Mutating a Helical Minibinder Against MmcQ

The starting design is a 66-residue minibinder with two helices, the first of which lies along the MmcQ protein of Pediococcus acidilactici and supplies most of the contacts.

Target sequence: MAGEFAGKVRETYVALLKSIADQCFTFDNHAHVGQKWIVPANPKYFDVDQAFRENSTIIWKQTSNIKVNDLVYLYVTSPISAIRYKCLAVEVNIPQNYRDANIKMNKAMRIHLIRQYDKTQFALPVLKQYGVTTVRGPRHMPEQLAHYMQVRENDDDE

Starting binder: MSDRERYYKNIVDRGWAKFEREVRELVKEYFKSPKEQERVWAKQKPIIAELHRDTMKAVMRIARAQ

Structure prediction before any mutation:
Amino acid sequence: MAGEFAGKVRETYVALLKSIADQCFTFDNHAHVGQKWIVPANPKYFDVDQAFRENSTIIWKQTSNIKVNDLVYLYVTSPISAIRYKCLAVEVNIPQNYRDANIKMNKAMRIHLIRQYDKTQFALPVLKQYGVTTVRGPRHMPEQLAHYMQVRENDDDE
Amino acid sequence: MSDRERYYKNIVDRGWAKFEREVRELVKEYFKSPKEQERVWAKQKPIIAELHRDTMKAVMRIARAQ
Repeated sequence: MAGEFAGKVRETYVALLKSIADQCFTFDNHAHVGQKWIVPANPKYFDVDQAFRENSTIIWKQTSNIKVNDLVYLYVTSPISAIRYKCLAVEVNIPQNYRDANIKMNKAMRIHLIRQYDKTQFALPVLKQYGVTTVRGPRHMPEQLAHYMQVRENDDDE
Repeated sequence: MSDRERYYKNIVDRGWAKFEREVRELVKEYFKSPKEQERVWAKQKPIIAELHRDTMKAVMRIARAQ
């Protein structure tokens, strides 16, 4: 009884250390900032706010050539119409065979939440100033917008 | 704090929160009375906390190295 308990605690501890090492190693291999993407998230079909309240890493539909170490900025569509989440692509080109009435997903990526933005900070009127007038699918983030967002993140961190 | 430091810290903190929960469940599984459970947990908790602090120190040192 007591010996079995100690053995189970030890097993749990070893698994914890391995999990930490694996996650740190995975992050280090994604530490180089790659390309930056704006990717739409339709709240009608998936509650991304709830998903990120429950998990820091989620599976997302992948329809473009997003690579490991790219940044994925989720634009939550109407009625929010704003970039709400900065994420890191930690795994890409995951085979999927999923279909329902609204969603077809042949390829997925795993994205890890870096930071959540207030719904008013990077709303569509701000994005339009940088040439982003619509987000109908994945697109590259304009350099001027990326710079603006980084400045605001740095200010918020101070 | 850099993005790397934030990620490493989050990994360790979340891992230890999960580990603490799992050990608490093991205590309930292997010891019958609430008194025994409380005594065993009282011994485990400070060990877990010390390991958390030591692991966090080591991991954050790695996170800061470039």

All structures here are models, and every verdict on binding is a prediction drawn from them, with nothing measured.

Near the binder's amino terminus, Arg4, Tyr7 and Tyr8 gather around target Phe27. Farther along, binder Ile11, Trp16, Phe19 and Val23 follow a largely nonpolar helical face that includes target Ile20, Leu16, Tyr13 and Val9. The bend between the binder's helices surrounds target Phe5. Each trial mutates the incumbent, the best binder so far, and is compared with it.

Trial 1 changes phenylalanine 31 to tryptophan, in the loop resting on target Phe5. Predicted binding is essentially unchanged, and the incumbent stays. The larger ring touches the same residue and finds no new partner.

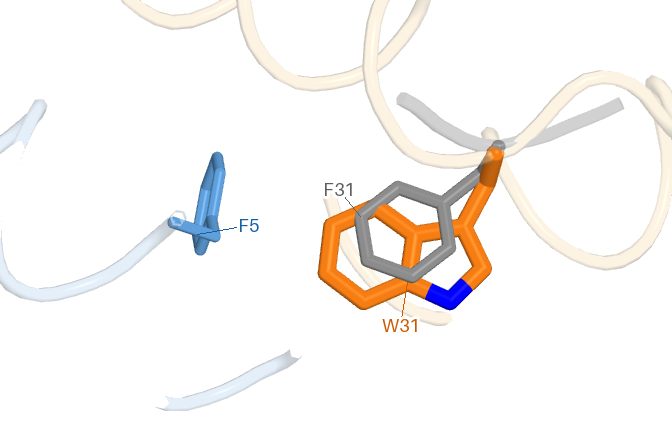
Phenylalanine 31 to tryptophan near target Phe5, with the old binder overlaid on the new pose, the old side chain in gray, the new in orange and target residues in blue. These views use one predicted model apiece and draw its polar contacts as dashes; some don't hold up in repeat predictions, and the text doesn't count them.

Trial 2 mutates aspartate 3 to tyrosine. The aspartate only grazes target Phe27, Lys86 and Ile114. The mutation is predicted to be tolerated, but is not adopted. The pose shifts, and the tyrosine lies against target Phe27, Leu88 and Ile114 and hydrogen-bonds to His32. These added contacts bring no evident gain.

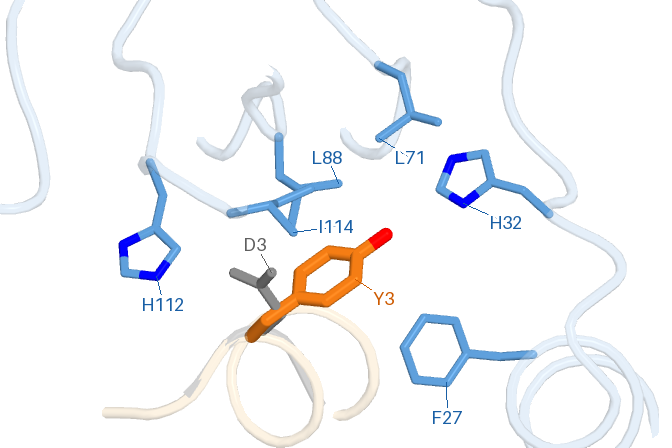
Aspartate 3 to tyrosine, overlaid on the new pose, near target Phe27, His32, Leu88 and Ile114.

Trial 3 combines tryptophan 16 to phenylalanine with glutamate 22 to glutamine. The tryptophan covers target Tyr13, Leu16 and Ile20, and the glutamate touches target Thr12. The pair ranks higher and becomes the incumbent. Phe16 retains target Tyr13 and Leu16, while Gln22 stays on Thr12. A smaller ring or a neutral amide may suit this largely nonpolar face, but their effects cannot be separated.

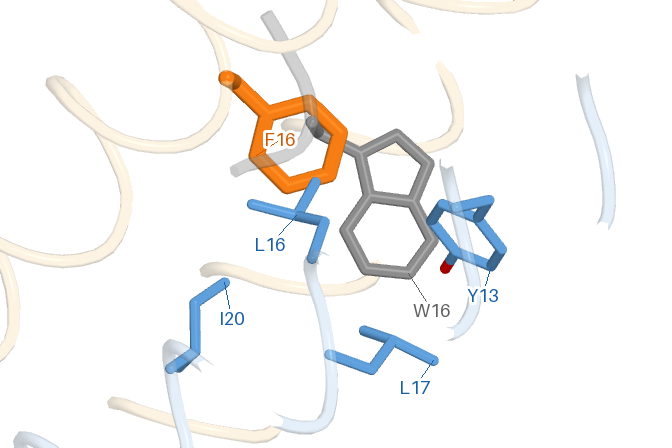
Tryptophan 16 to phenylalanine beside target Tyr13, Leu16 and Ile20.

Trial 4 makes three mutations: arginine 4 to leucine, aspartate 54 to glutamate and lysine 57 to arginine. Only Arg4 has steady contacts, leaning on target Phe27 and forming a salt bridge with Asp28. Predicted binding is reduced. None of the new residues holds the target, and binder Tyr8 loses its hydrogen bond to target Asp28. Giving up these polar contacts with nothing in exchange may be the cost.

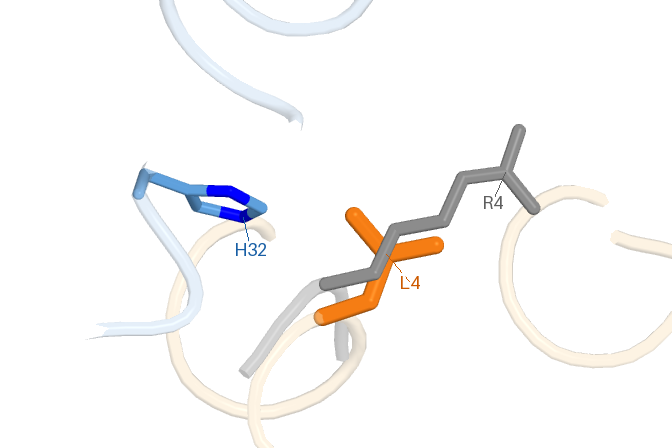
Arginine 4 to leucine, overlaid on the new pose, with target His32.

Trial 5 pairs arginine 4 to leucine with valine 23 to threonine. The arginine contacts target Phe27 and Asp28, and the valine sits on target Val9. This variant ranks far lower. Leu4 merely brushes target Asn69, and Thr23 scarcely reaches Val9. Threonine resembles valine in shape but replaces a methyl with a hydroxyl, plausibly a poor match for a nonpolar neighbor.

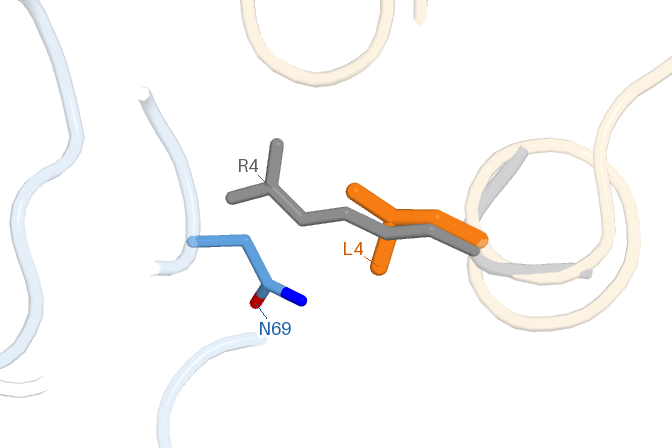
Arginine 4 to leucine, overlaid on the new pose, with target Asn69.

Trial 6 brings together arginine 4 to leucine, tyrosine 7 to valine and proline 34 to lysine. Arg4 and Tyr7 both rest on target Phe27, with Arg4 also bridging to Asp28, while Pro34 has no steady contact. The combination is superior by the score and is carried forward. Leu4 only grazes Phe27 and Lys34 remains clear of the target, but Val7 touches both Phe27 and His112. Binder Asn10, Ile11 and Arg14 gain contacts with target Leu113, His112 and Glu54, respectively. Less bulk at position 7 may let the helix settle against the target's strand, although no mutation is isolated. The Asp28 salt bridge is evidently dispensable in this setting.

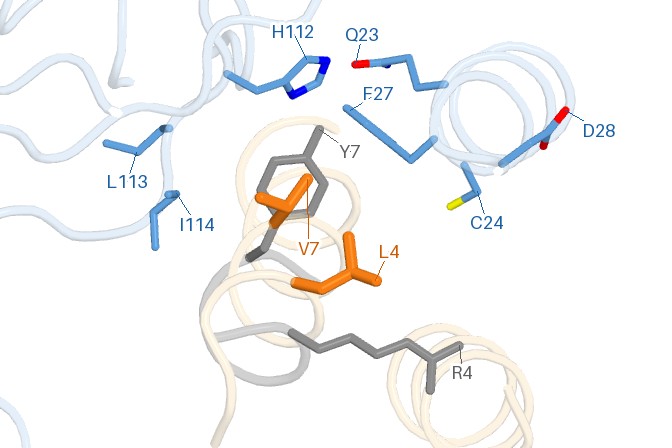
Tyrosine 7 to valine and arginine 4 to leucine near target Phe27, Asp28, His112 and Leu113.

Trial 7 changes leucine 4 to arginine and valine 7 to arginine. The leucine lightly touches target Phe27, and the valine meets Phe27 and His112. The pair is computed to be strongly unfavorable. Arg4 recovers the salt bridge to target Asp28, but the pose shifts, Arg7 misses His112, and binder Asp3 loses its salt bridge with target Lys86. A long, charged side chain at position 7 may prevent the earlier seating.

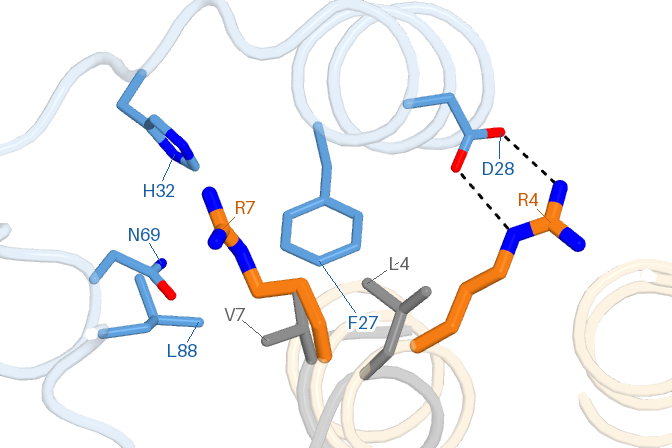
Valine 7 to arginine and leucine 4 to arginine, overlaid on the new pose, near target Phe27 and Asp28.

Trial 8 mutates tyrosine 30 to alanine, at the end of the first helix where the ring contacts target Glu4, Phe5 and Lys8. Predicted binding is improved, making this the incumbent. Ala30 keeps only Phe5. Farther away, binder Ile11 reaches target Ser56 and Arg14 hydrogen-bonds to the backbone of target Arg53, while binder Arg21 loses a salt bridge with target Glu54. Removing the ring may let the whole helix adjust, so a side chain with fewer contacts can be the better choice.

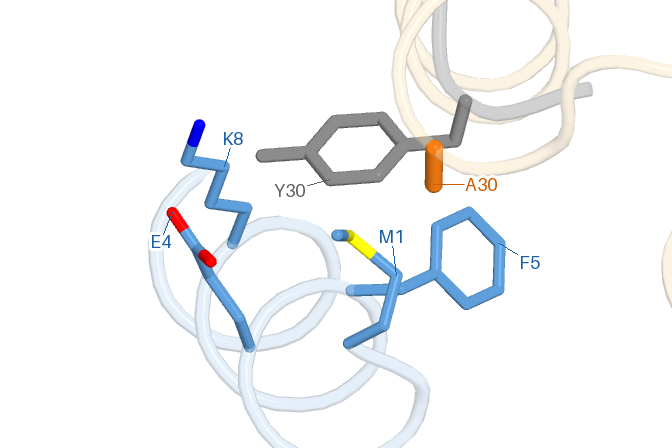
Tyrosine 30 to alanine beside target Glu4, Phe5 and Lys8.

Trial 9 combines valine 23 to threonine, lysine 43 to glutamate and threonine 55 to tyrosine. Val23 contacts target Val9, Lys43 has no steady partner, and Thr55 grazes target Tyr13 and Ile20. The variant is far inferior by the score. Thr23 makes only faint contact, Glu43 makes no steady one, and Tyr55 presses on target Leu17 and Ile20. Binder Val7 and Asn10 lose contacts with target Ile114 and Leu113, suggesting a disturbed fit.

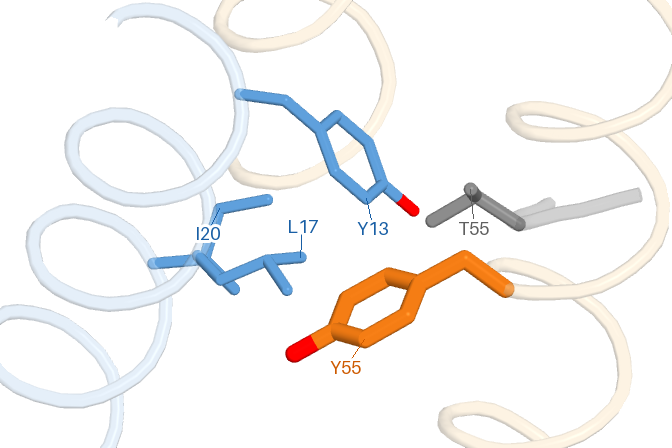
Threonine 55 to tyrosine near target Tyr13, Leu17 and Ile20.

Trial 10 tests threonine 55 to tyrosine alone, at the second-helix site just within reach of target Tyr13 and Ile20. Predicted binding is greatly reduced. The ring again meets target Leu17 and Ile20, while binder Ile11 loses target Ser56 and Arg14 loses its bond to the Arg53 backbone. The tyrosine may act as a wedge, and it could by itself account for the previous result.

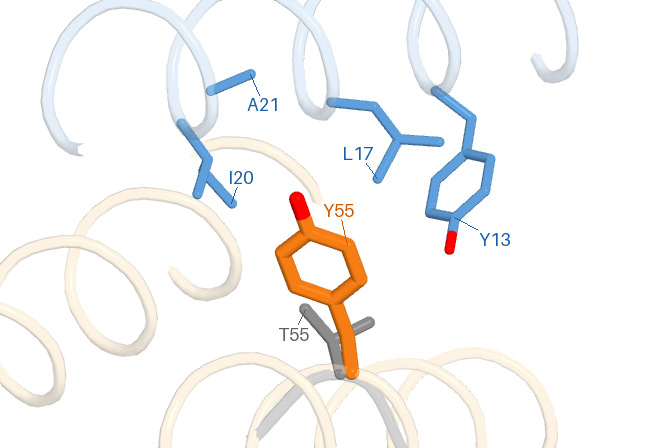
Threonine 55 to tyrosine beside target Tyr13, Leu17, Ile20 and Ala21.

Trial 11 changes asparagine 10 to serine. The asparagine hydrogen-bonds to the backbone of target Leu113 and Ile114. The mutation is predicted to be highly damaging. Ser10 only brushes target Ser56 and His112, and both backbone bonds disappear. An amide can donate and accept hydrogen bonds along a strand edge, whereas serine is probably too short to do so here.

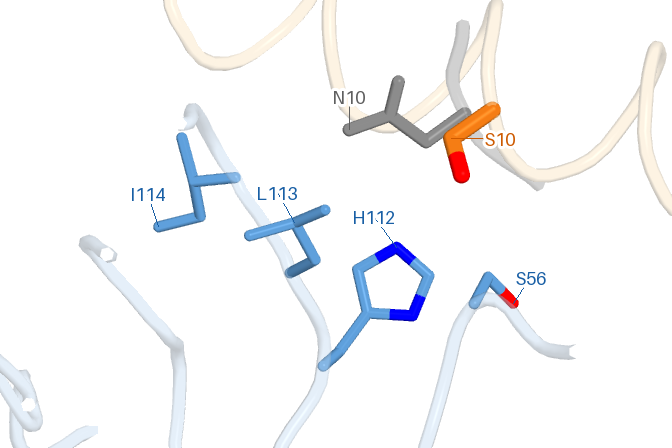
Asparagine 10 to serine near target Ser56, His112, Leu113 and Ile114.

Trial 12 pairs isoleucine 11 to valine with phenylalanine 19 to alanine. Ile11 nestles among target Ile20, Gln23, Cys24, Ser56 and His112, and Phe19 spans target Thr12, Tyr13 and Leu16. The pair ranks about level with the incumbent, which is retained. Val11 loses only His112, while Ala19 keeps only Leu16. Binder Val23 and Ile48 now reach target Tyr13, perhaps compensating for the missing ring.

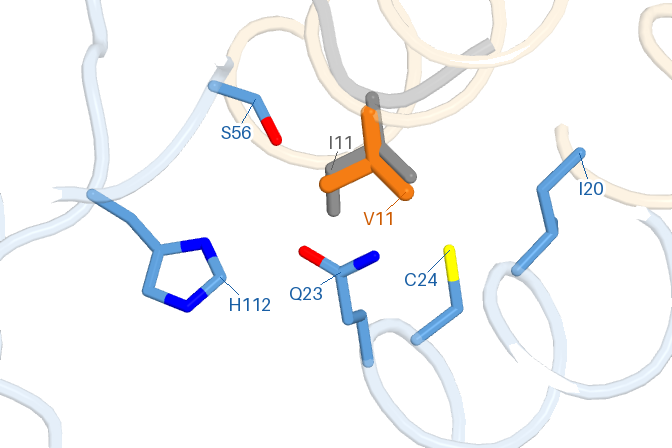
Isoleucine 11 to valine among target Ile20, Gln23, Cys24, Ser56 and His112.

Trial 13 introduces valine 23 to threonine, alanine 30 to tyrosine and alanine 58 to phenylalanine. Val23 and Ala30 touch target Val9 and Phe5, respectively, and Ala58 has no steady contact. The design ranks much lower. Thr23 loosens from Val9, and Phe58 finds no partner. Tyr30 regains target Glu4 and Lys8, while the contacts with target Ser56 and Arg53 gained in trial 8 vanish. The restored ring probably contributes to the decline, though it is not the only suspect.

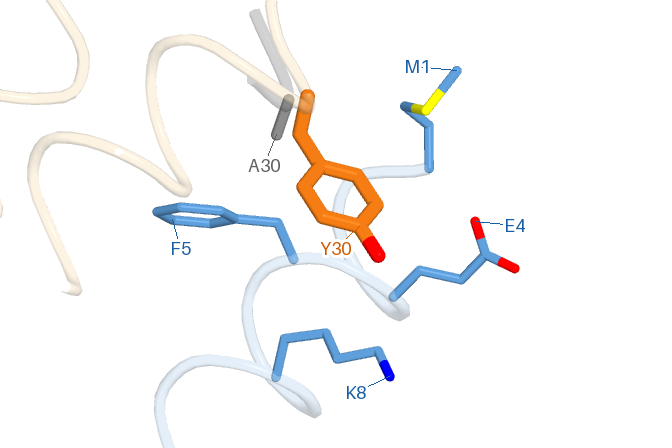
Alanine 30 to tyrosine beside target Glu4, Phe5 and Lys8.

Trial 14 changes valine 7 to phenylalanine and tyrosine 8 to phenylalanine. In the incumbent, Val7 lies on target His112 and Ile114, while Tyr8 contacts target Cys24 and Phe27 and hydrogen-bonds to the Cys24 backbone. Predicted binding falls sharply. Phe7 trades Ile114 for Phe27, and Phe8, lacking a hydroxyl, keeps only a nonpolar contact with Cys24. Either added bulk or the lost hydrogen bond could be responsible.

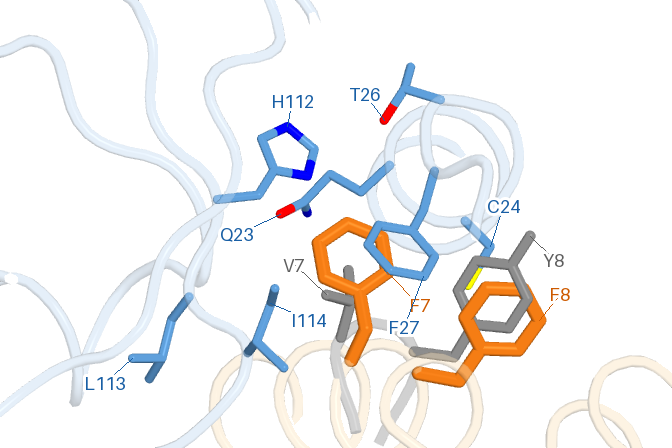
Valine 7 to phenylalanine and tyrosine 8 to phenylalanine near target Cys24, Phe27, His112 and Ile114.

Trial 15 combines isoleucine 11 to glycine, phenylalanine 16 to methionine and isoleucine 62 to valine. Ile11 fills the site around target Ile20 and Cys24, Phe16 contacts target Leu16 and Ile20, and Ile62 touches target Phe25. The set is computed to be unfavorable. Gly11 hardly meets the target, Met16 loses Ile20, and Val62 keeps Phe25. Poorer coverage of Ile20 is a likely cause, and glycine also tends to destabilize helices.

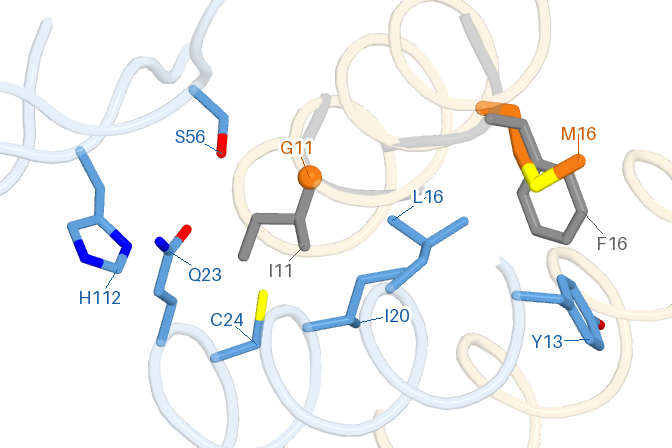
Isoleucine 11 to glycine and phenylalanine 16 to methionine near target Leu16, Ile20 and Cys24.

Trial 16 joins asparagine 10 to methionine with valine 23 to threonine. Asn10 bonds to the backbone of target Leu113 and Ile114, and Val23 rests on target Val9. The variant is inferior by the score. Met10 lies against target Ser56 and Leu113 but cannot reproduce the hydrogen bonds, and Thr23 again barely reaches Val9. The decline is milder than with serine at position 10, perhaps because methionine offers some packing in return.

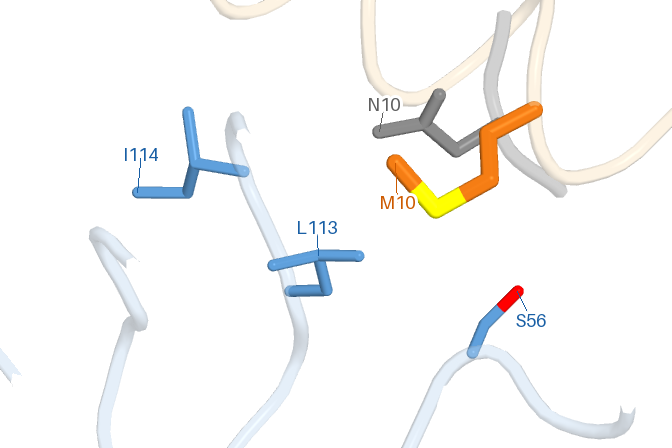
Asparagine 10 to methionine beside target Ser56, Leu113 and Ile114.

Trial 17 returns to aspartate 3 to tyrosine. In this incumbent, the aspartate forms a salt bridge with target Lys86 and touches Ile114, though it also lies near the like-charged Glu153. The mutation is predicted to be severely damaging. The pose shifts, Tyr3 contacts only target Phe27, and binder Arg6 loses target Ile114 and Arg115. The same mutation was neutral in trial 2, probably because the aspartate then had no salt bridge to lose.

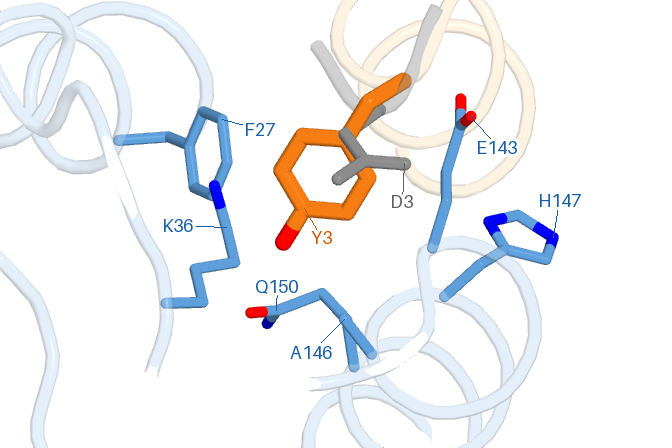
Aspartate 3 to tyrosine, overlaid on the new pose, with target Phe27, Lys36, Glu143 and His147.

Trial 18 changes leucine 4 to asparagine, arginine 14 to asparagine and phenylalanine 19 to glutamate. Leu4 touches target Phe27, Arg14 hydrogen-bonds to the backbone of target Phe52 and Arg53, and Phe19 covers target Thr12, Tyr13 and Leu16. The result ranks far lower. Asn4 contacts target Phe27 and Asn29. Asn14 keeps target Asn55 and Ser56 but loses the backbone bonds, and Glu19 hydrogen-bonds to Thr12 while leaving Tyr13. Since alanine at position 19 was tolerated in trial 12, the shortened side chain at 14 or the charge beside target Leu16 seems a likelier cause than the missing ring.

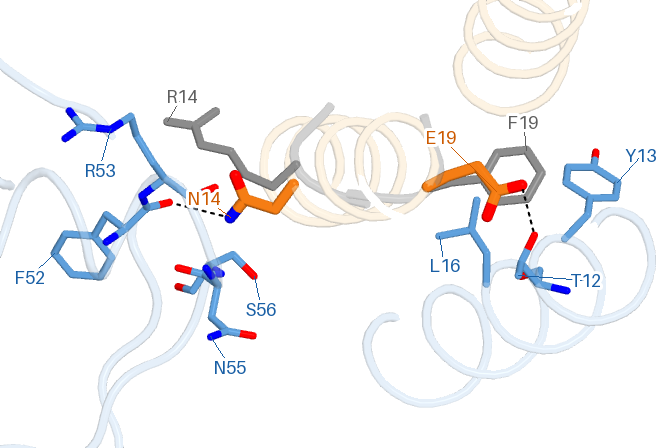
Arginine 14 to asparagine and phenylalanine 19 to glutamate near target Thr12, Tyr13, Leu16, Phe52 and Arg53.

The best design overall is the one from trial 8, which ranks far higher than the start and has a confidently predicted interface. It carries Leu4, Val7, Phe16, Gln22, Ala30 and Lys34.

Final binder: MSDLERVYKNIVDRGFAKFERQVRELVKEAFKSKKEQERVWAKQKPIIAELHRDTMKAVMRIARAQ

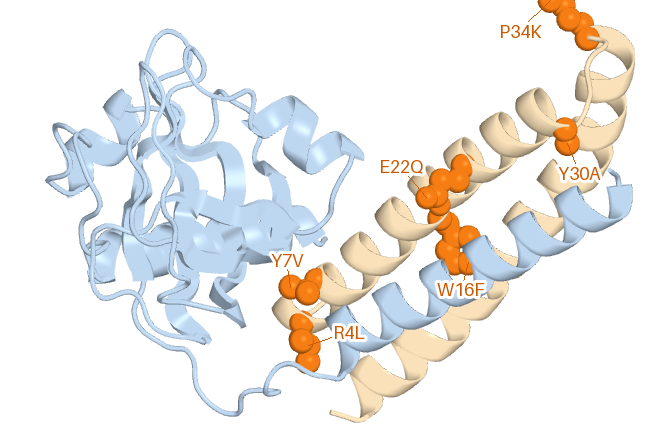
The final complex, with the target in pale blue, the binder in pale orange and side chains that differ from the start as orange spheres.

Against MmcQ, the predictions favor a helix with nonpolar side chains along the target's helical face and precise polar contacts beside it. Binder position 11 suits isoleucine, or perhaps valine, against target Ile20 and Cys24. Phe16 covers target Leu16 and Ile20, Val23 meets Val9, and binder Leu26, Val27 and Phe31 surround Phe5. Position 19 can apparently spare its ring. Among the polar contacts, the clearest cases are Asn10 bonding to the backbone of target Leu113 and Ile114, and Asp3 pairing with target Lys86. Tyr8 and Arg14, which bond to the backbone at target Cys24 and at Phe52 and Arg53, also appear worth keeping, though neither was tested alone.

The predictions also favor small side chains at binder positions 7, 30 and 55, here valine, alanine and threonine. They disfavor tyrosine at 30 or 55 and, less certainly, bulk at 7, glycine at 11, glutamate at 19 and threonine at 23, which appeared only in combinations that ranked lower. An added contact is not worth pursuing if it unseats the rest of the helix.